The target is a DUF2007 domain-containing protein from Bacteroidota.

Target sequence: MNKDWEKVLTTKLPHQAALAKAKLAEQDIDAVIINKQSSAYPMFGMHEVYVPVKNAIIARLIIEHETTNS

Starting nanobody, numbered sequentially along the chain: AVQLQASGGGFVQPGGSLRLSCAASGFTFSNYTMGWFRQAPGKEREFVSAIYAITGKTYYADSVKGRFTISRDNSKNTVYLQMNSLRAEDTATYYCAALMGVLGYLNLAELYTYWGQGTQVTVSS

Structure prediction before any mutation:
């Protein structure tokens, strides 16, 4: 009703979206995954993770802190 | 329409320097992690460097650490790659790429949503 949602992750990989939702849930942040597939090209899909706008900045920080290179 | 326009490549002697630029449009640049990848003929595309959207932290492939520096200017929607002490093995097409959110590894090209057309860097005596 009174909360807008903001996109914080876009990925071609569904497991990345699922992992992001799980990590955000650990911090009590609601997240919704939207699968944006083209009906003309169904093998080309994009998974988007949305959070309430009030949580968007912290959600992006959580996602960045969960990223490791090694 | 999303566009990533890479520029700044060229011909340079070993030991020389080049600065690559990648100008972005069509998305909110400040929310995207930006990366550089490169591909030489006959080789697989490899990760070079990335810079995070929010924290601004940087990562580098071992082969370029100490020689290359990634930076970004959100007011100009541009990411840069300063390449110093260039070597023949740095010869490649360099691609910039953009990613909103990443869990796991910044070096996985499959995680990047938007890609530039590339700019050629040739290091030869």
């Amino acid at each position: 009703m009174n909360k807008d949602w903001e996109k914080v992750l876009t990925t071609k990989l569904p497991h990345q979206a699922a992992l992001a939702k799980a990590k955000l849930a650990e911090q009590d942040i609601d997240a919704v995954i939207i699968n944006k597939q083209s009906s003309a090209y169904p093998m080309f899909g994009m998974h988007e993770v949305y959070v309430p706008v009030k949580n968007a900045i912290i959600a992006r920080l959580i996602i960045e802190h969960e990223t490791t290179n090694s | 329409a999303v566009q990533l326009q890479a520029s700044g490549g060229g011909f340079v002697q070993p030991g020389g320097s080049l600065r690559l630029s990648c100008a972005a449009s069509g998305f909110t640049f400040s929310n995207y992690t930006m990366g550089w990848f490169r591909q030489a003929p006959g080789k697989e595309r490899e990760f070079v460097s990335a810079i995070y959207a929010i924290t601004g932290k940087t990562y580098y492939a071992d082969s370029v650490k100490g020689r290359f520096t990634i930076s970004r200017d959100n007011s100009k929607n541009t990411v840069y790659l300063q390449m110093n002490s260039l070597r023949a093995e740095d010869t490649a097409t360099y691609y910039c790429a953009a990613l909103m959110g990443v869990l796991g590894y910044l070096n996985l090209a499959e995680l990047y949503t938007y890609w530039g057309q590339g700019t050629q860097v040739t290091v030869s005596s």

All structures and outcomes here are computed predictions, and none has been checked by experiment.

Problem: The starting nanobody cannot be placed reliably on the target, so its contacts are unknown. What does I54H/T113D, in CDR2 and CDR3, do?

Solution: The variant ranks lower. It has no reliable placement either, so contacts cannot explain why.

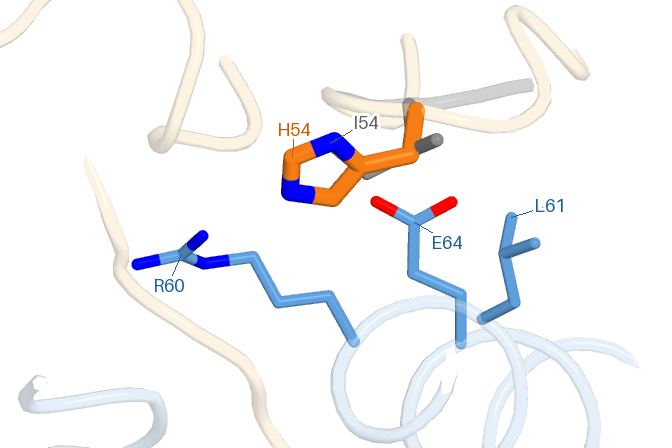
I54H near target R60, L61 and E64, with the old side chain gray, the new one orange and target residues blue. Here and below, any dashes link polar atoms that lie close in one sampled model; the text goes by what most predictions agree on, which may be fewer bonds.

Problem: How does Y52I/M100F, which removes an aromatic ring from CDR2 and adds one to CDR3, compare with the start?

Solution: It is predicted to destabilize the complex. The binding mode stays uncertain, and neither swap can be singled out.

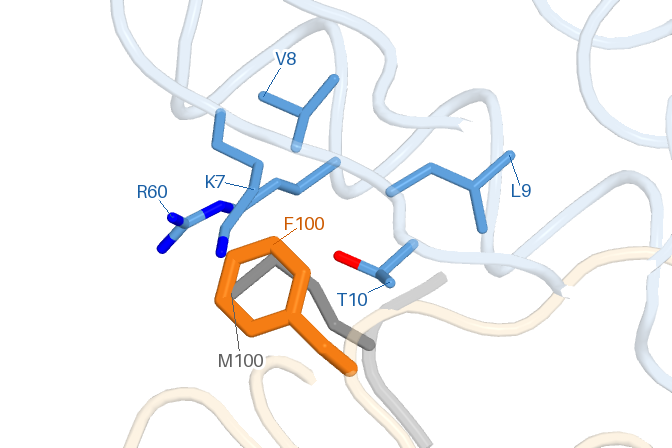
M100F with target K7 to T10 and R60.

Problem: N31G/Y105R removes a side chain in CDR1 and puts a positive charge in CDR3. How does it fare?

Solution: The pair is expected to reduce affinity, again with no trustworthy contacts to interpret.

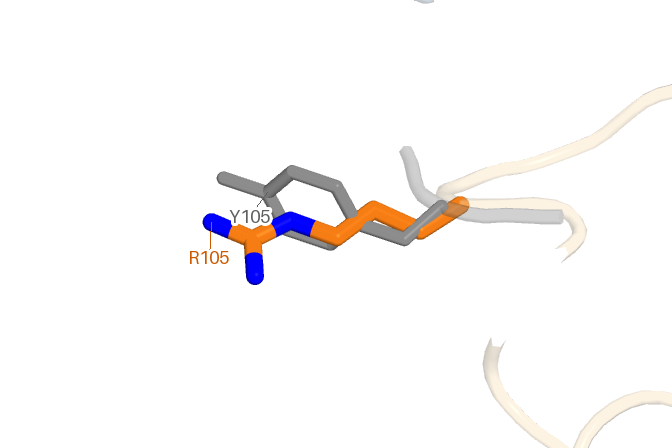
Y105R, with the old binder overlaid on the new pose and no target residue close enough to draw.

Problem: What follows from G101V/L103I, which puts beta-branched side chains in CDR3?

Solution: This ranks lower, and its placement is too uncertain to show why. The start remains the best design so far.

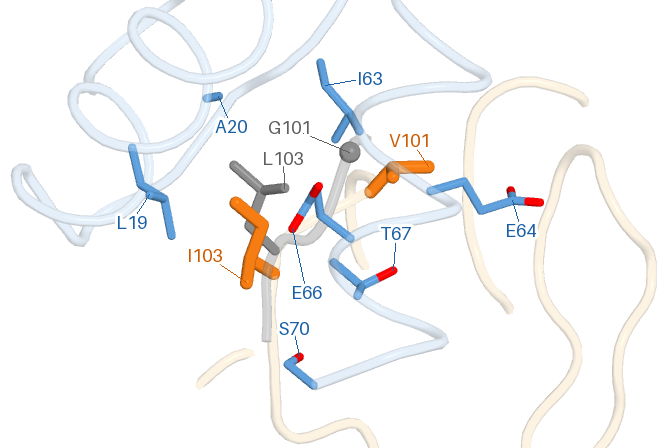
G101V/L103I with target L19, A20, I63, E64, E66, T67 and S70.

Problem: I54W puts a large aromatic side chain in CDR2. What is the effect?

Solution: The variant ranks higher and becomes the best design so far. The binder now has a credible pose, in which W54 lies against target V8, R60 and E64 and hydrogen-bonds to E64 through its backbone. The broad ring may help settle this arrangement.

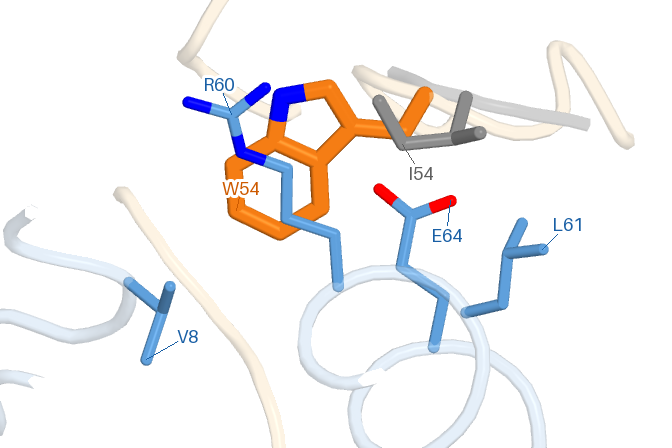
I54W with target V8, R60, L61 and E64.

Problem: With W54 carried forward, binder Y105 rests on target T68. What does Y105D do?

Solution: It is predicted to destabilize the complex greatly, and the pose becomes uncertain. Losing the ring's contact with T68 may be costly in this arrangement.

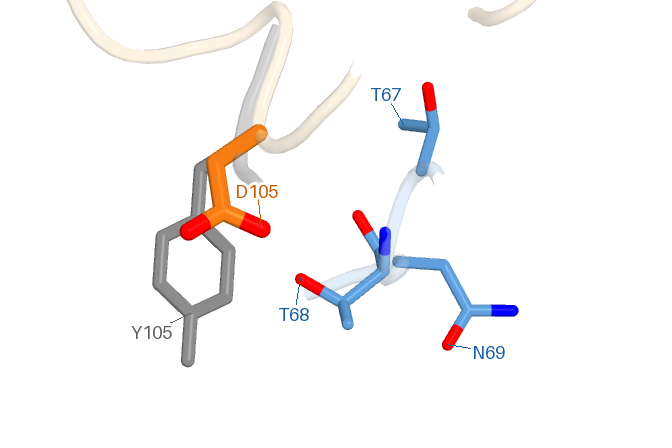
Y105D overlaid on the earlier pose, with target T67, T68 and N69.

Problem: Binder L103 touches target L19, A20, I63 and E66, with a backbone hydrogen bond to Q16, while binder L106 touches target T67. How does L103D/L106G rank?

Solution: Far lower, with no dependable pose. A charge in a largely nonpolar patch and the loss of a leucine's packing are both plausible causes.

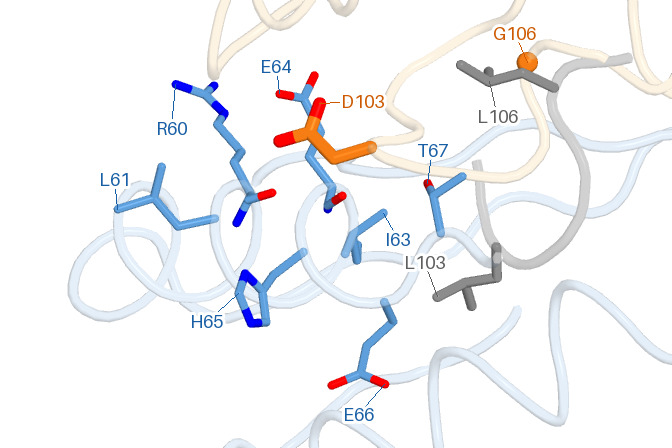
L103D/L106G overlaid on the earlier pose, with target R60, L61 and I63 to T67.

Problem: Binder W54 contacts target V8, R60 and E64. Binder M100 lies along target K7, V8 and L9 and pairs backbones with T10. What happens with W54I/M100F?

Solution: Affinity is expected to fall sharply, and the binder is no longer reliably placed. This is the starting design plus M100F, so removing W54 may be explanation enough, though F100 could contribute.

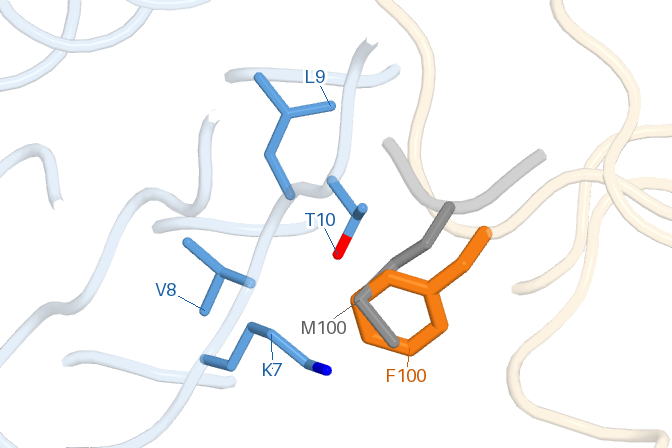
M100F with target K7, V8, L9 and T10.

Problem: Binder L103 sits against target L19, A20, I63 and E66, and binder Y105 against target T68. What does L103P/Y105D do?

Solution: It is predicted to stabilize the complex, and both swaps are kept. The pose shifts, leaving P103 only grazing target L9, T10, T67 and N69, and D105 grazing N69. Binder V102 gains a backbone pairing with target V8, binder L99 meets target T10, and binder N31 hydrogen-bonds to target R60. Binder Y52 leaves target T67, and binder M100 leaves target V8 and L9.

Since Y105D alone ranks far lower, proline makes the difference between these two variants, perhaps by shaping CDR3 to fit the target's strand. Whether D105 helps is unknown.

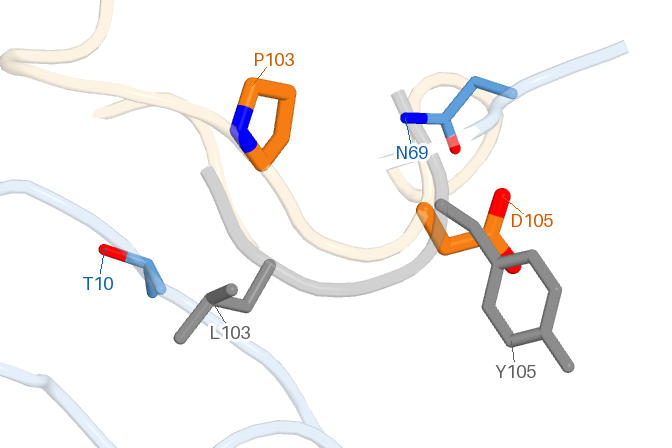
L103P/Y105D with target T10 and N69, the old binder overlaid on the new pose.

Problem: Binder W54 now touches target R60 and E64, keeping its backbone hydrogen bond to E64. How does W54I fare here?

Solution: It ranks far higher and is carried forward. I54 keeps those contacts and adds target L61, while binder N31 trades its hydrogen bond to target R60 for packing. Isoleucine probably fits this helix surface better in the shifted pose, whereas tryptophan is favored with the original CDR3.

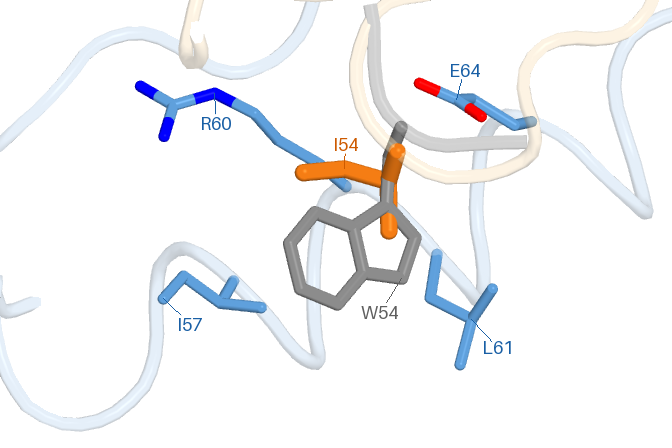
W54I with target I57, R60, L61 and E64.

Problem: Binder I54 nestles against target R60, L61 and E64. What does I54Y do?

Solution: The swap is expected to reduce affinity greatly, and no clear pose emerges. With this CDR3, the site seems to prefer a compact aliphatic side chain to an aromatic one.

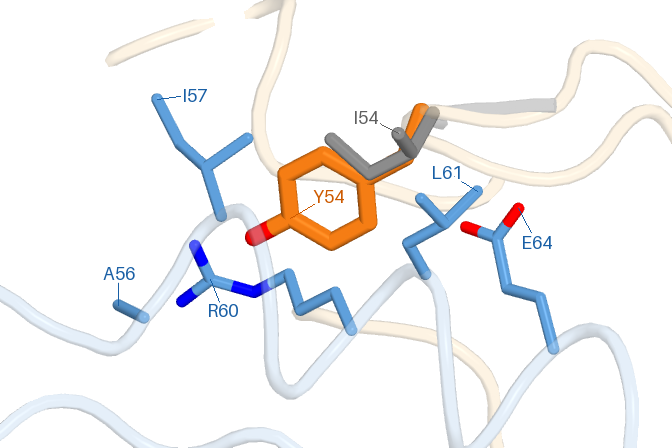
I54Y overlaid on the earlier pose, with target A56, I57, R60, L61 and E64.

Problem: Binder Y52 leans on target E64 and hydrogen-bonds to target N69. What is the effect of Y52I?

Solution: The variant ranks far lower and cannot be placed with confidence. Isoleucine lacks both the ring's reach and the hydroxyl, so it probably cannot bridge those residues.

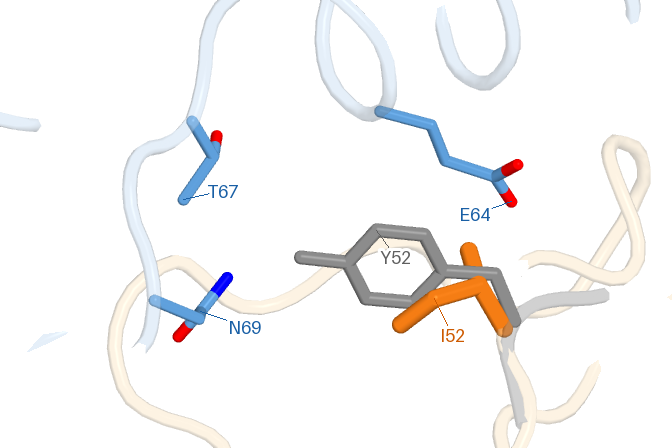
Y52I overlaid on the earlier pose, with target E64, T67 and N69.

Problem: Binder P103 lightly brushes target L9, T10, T67 and N69. How does P103A compare?

Solution: A large destabilization is predicted. A103 makes the same faint contacts, but binder I54 loses target R60, binder L99 loses target T10, and binder G104 loses its backbone hydrogen bond to target Q16. This suggests that proline acts by restricting the loop's backbone and positioning other residues.

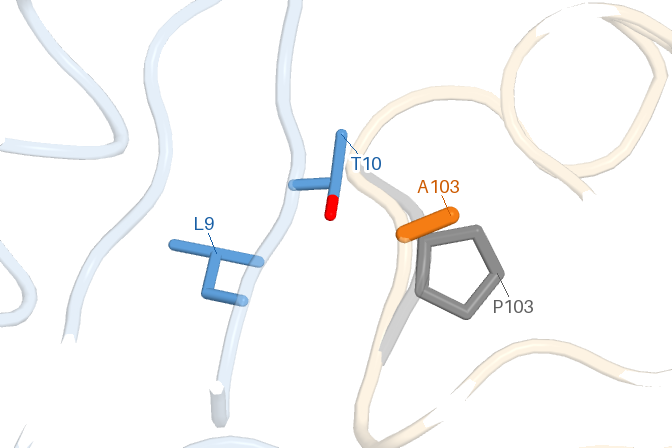
P103A with target L9 and T10.

Problem: The backbone of binder A53 hydrogen-bonds to target E64. What happens with A53K?

Solution: It ranks far lower, leaving the pose unresolved. Although lysine could in principle pair with glutamate, its long side chain may not fit here, or may be repelled by target R60.

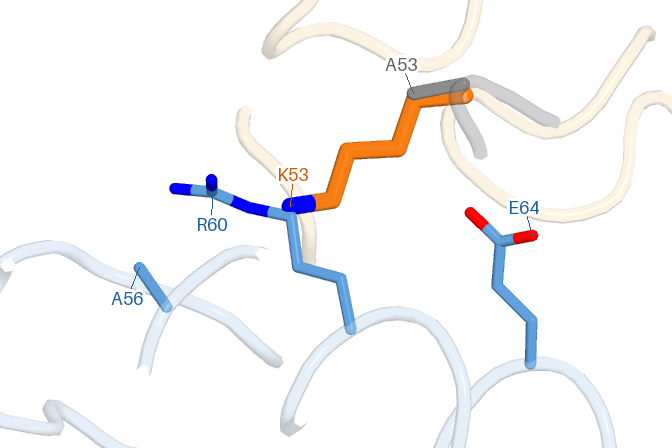
A53K overlaid on the earlier pose, with target A56, R60 and E64.

Problem: Binder L99 touches target T10, and binder M100 touches target K7. What does L99Y/M100D do?

Solution: Expected affinity drops steeply. Y99 hydrogen-bonds to T10, D100 forms a salt bridge with target R60, and binder N31 and Y59 gain hydrogen bonds to target R60 and T67, respectively. However, packing of N31 on R60 and of binder V102 on T67 disappears, as does the bond from binder G104 to target Q16. The new polar contacts may not repay these losses and the cost of shedding water. Neither swap is tested alone.

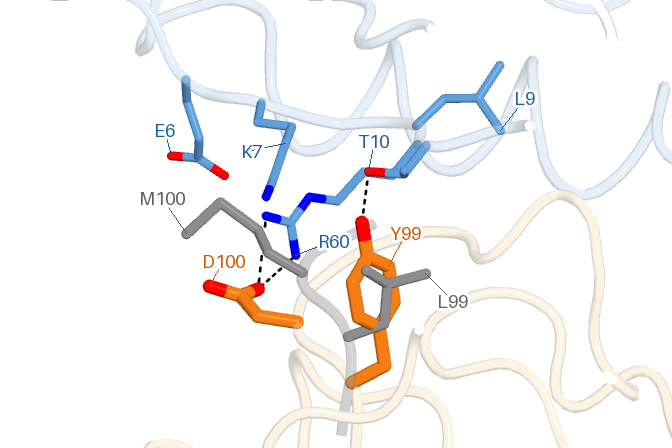
L99Y/M100D with target E6, K7, L9, T10 and R60.

Problem: Binder T55 sits against target E64 and hydrogen-bonds to it through both backbone and side chain. How does T55K rank?

Solution: Far lower, with no reliable placement. Lysine's charge probably cannot replace a short hydroxyl-bearing side chain that holds E64 close to the loop.

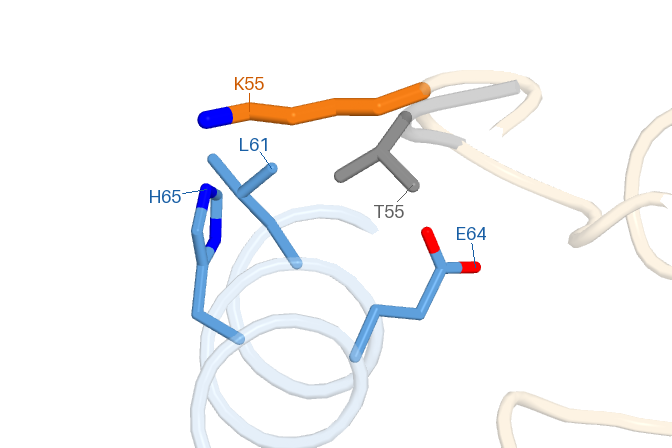
T55K overlaid on the earlier pose, with target L61, E64 and H65.

The best design overall is the start with L103P/Y105D, position 54 having returned to isoleucine. It ranks far higher than the start and has a confidently predicted interface.

Final sequence: AVQLQASGGGFVQPGGSLRLSCAASGFTFSNYTMGWFRQAPGKEREFVSAIYAITGKTYYADSVKGRFTISRDNSKNTVYLQMNSLRAEDTATYYCAALMGVPGDLNLAELYTYWGQGTQVTVSS

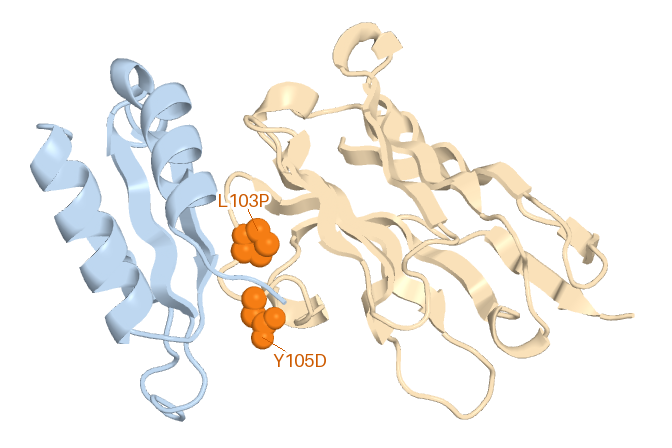
The final complex, with the target pale blue, the binder pale orange and the L103P/Y105D side chains as orange spheres.

The predictions favor a binder that holds the target's helix with CDR2 and its strand with CDR3. In CDR2, the backbone of positions 53 to 55 hydrogen-bonds to target E64. The preferred side chains are tyrosine at 52 to reach target N69, small alanine at 53, compact isoleucine at 54 against target R60 and L61, and threonine at 55 for its hydroxyl.

In CDR3, V102 pairs backbones with target V8 and T10, and binder G104 with T10, apparently supported by proline at 103. Nonpolar binder L99 and M100 are favored over the more polar pair tried. At the edge, binder E110 forms a salt bridge with target K12, which binder L108 and L111 also touch, though no variant tests these positions.

In this pose, the predictions disfavor lysine at binder 53 or 55, aromatics at 54, isoleucine at 52 and loss of the proline at 103, even though that proline hardly touches the target.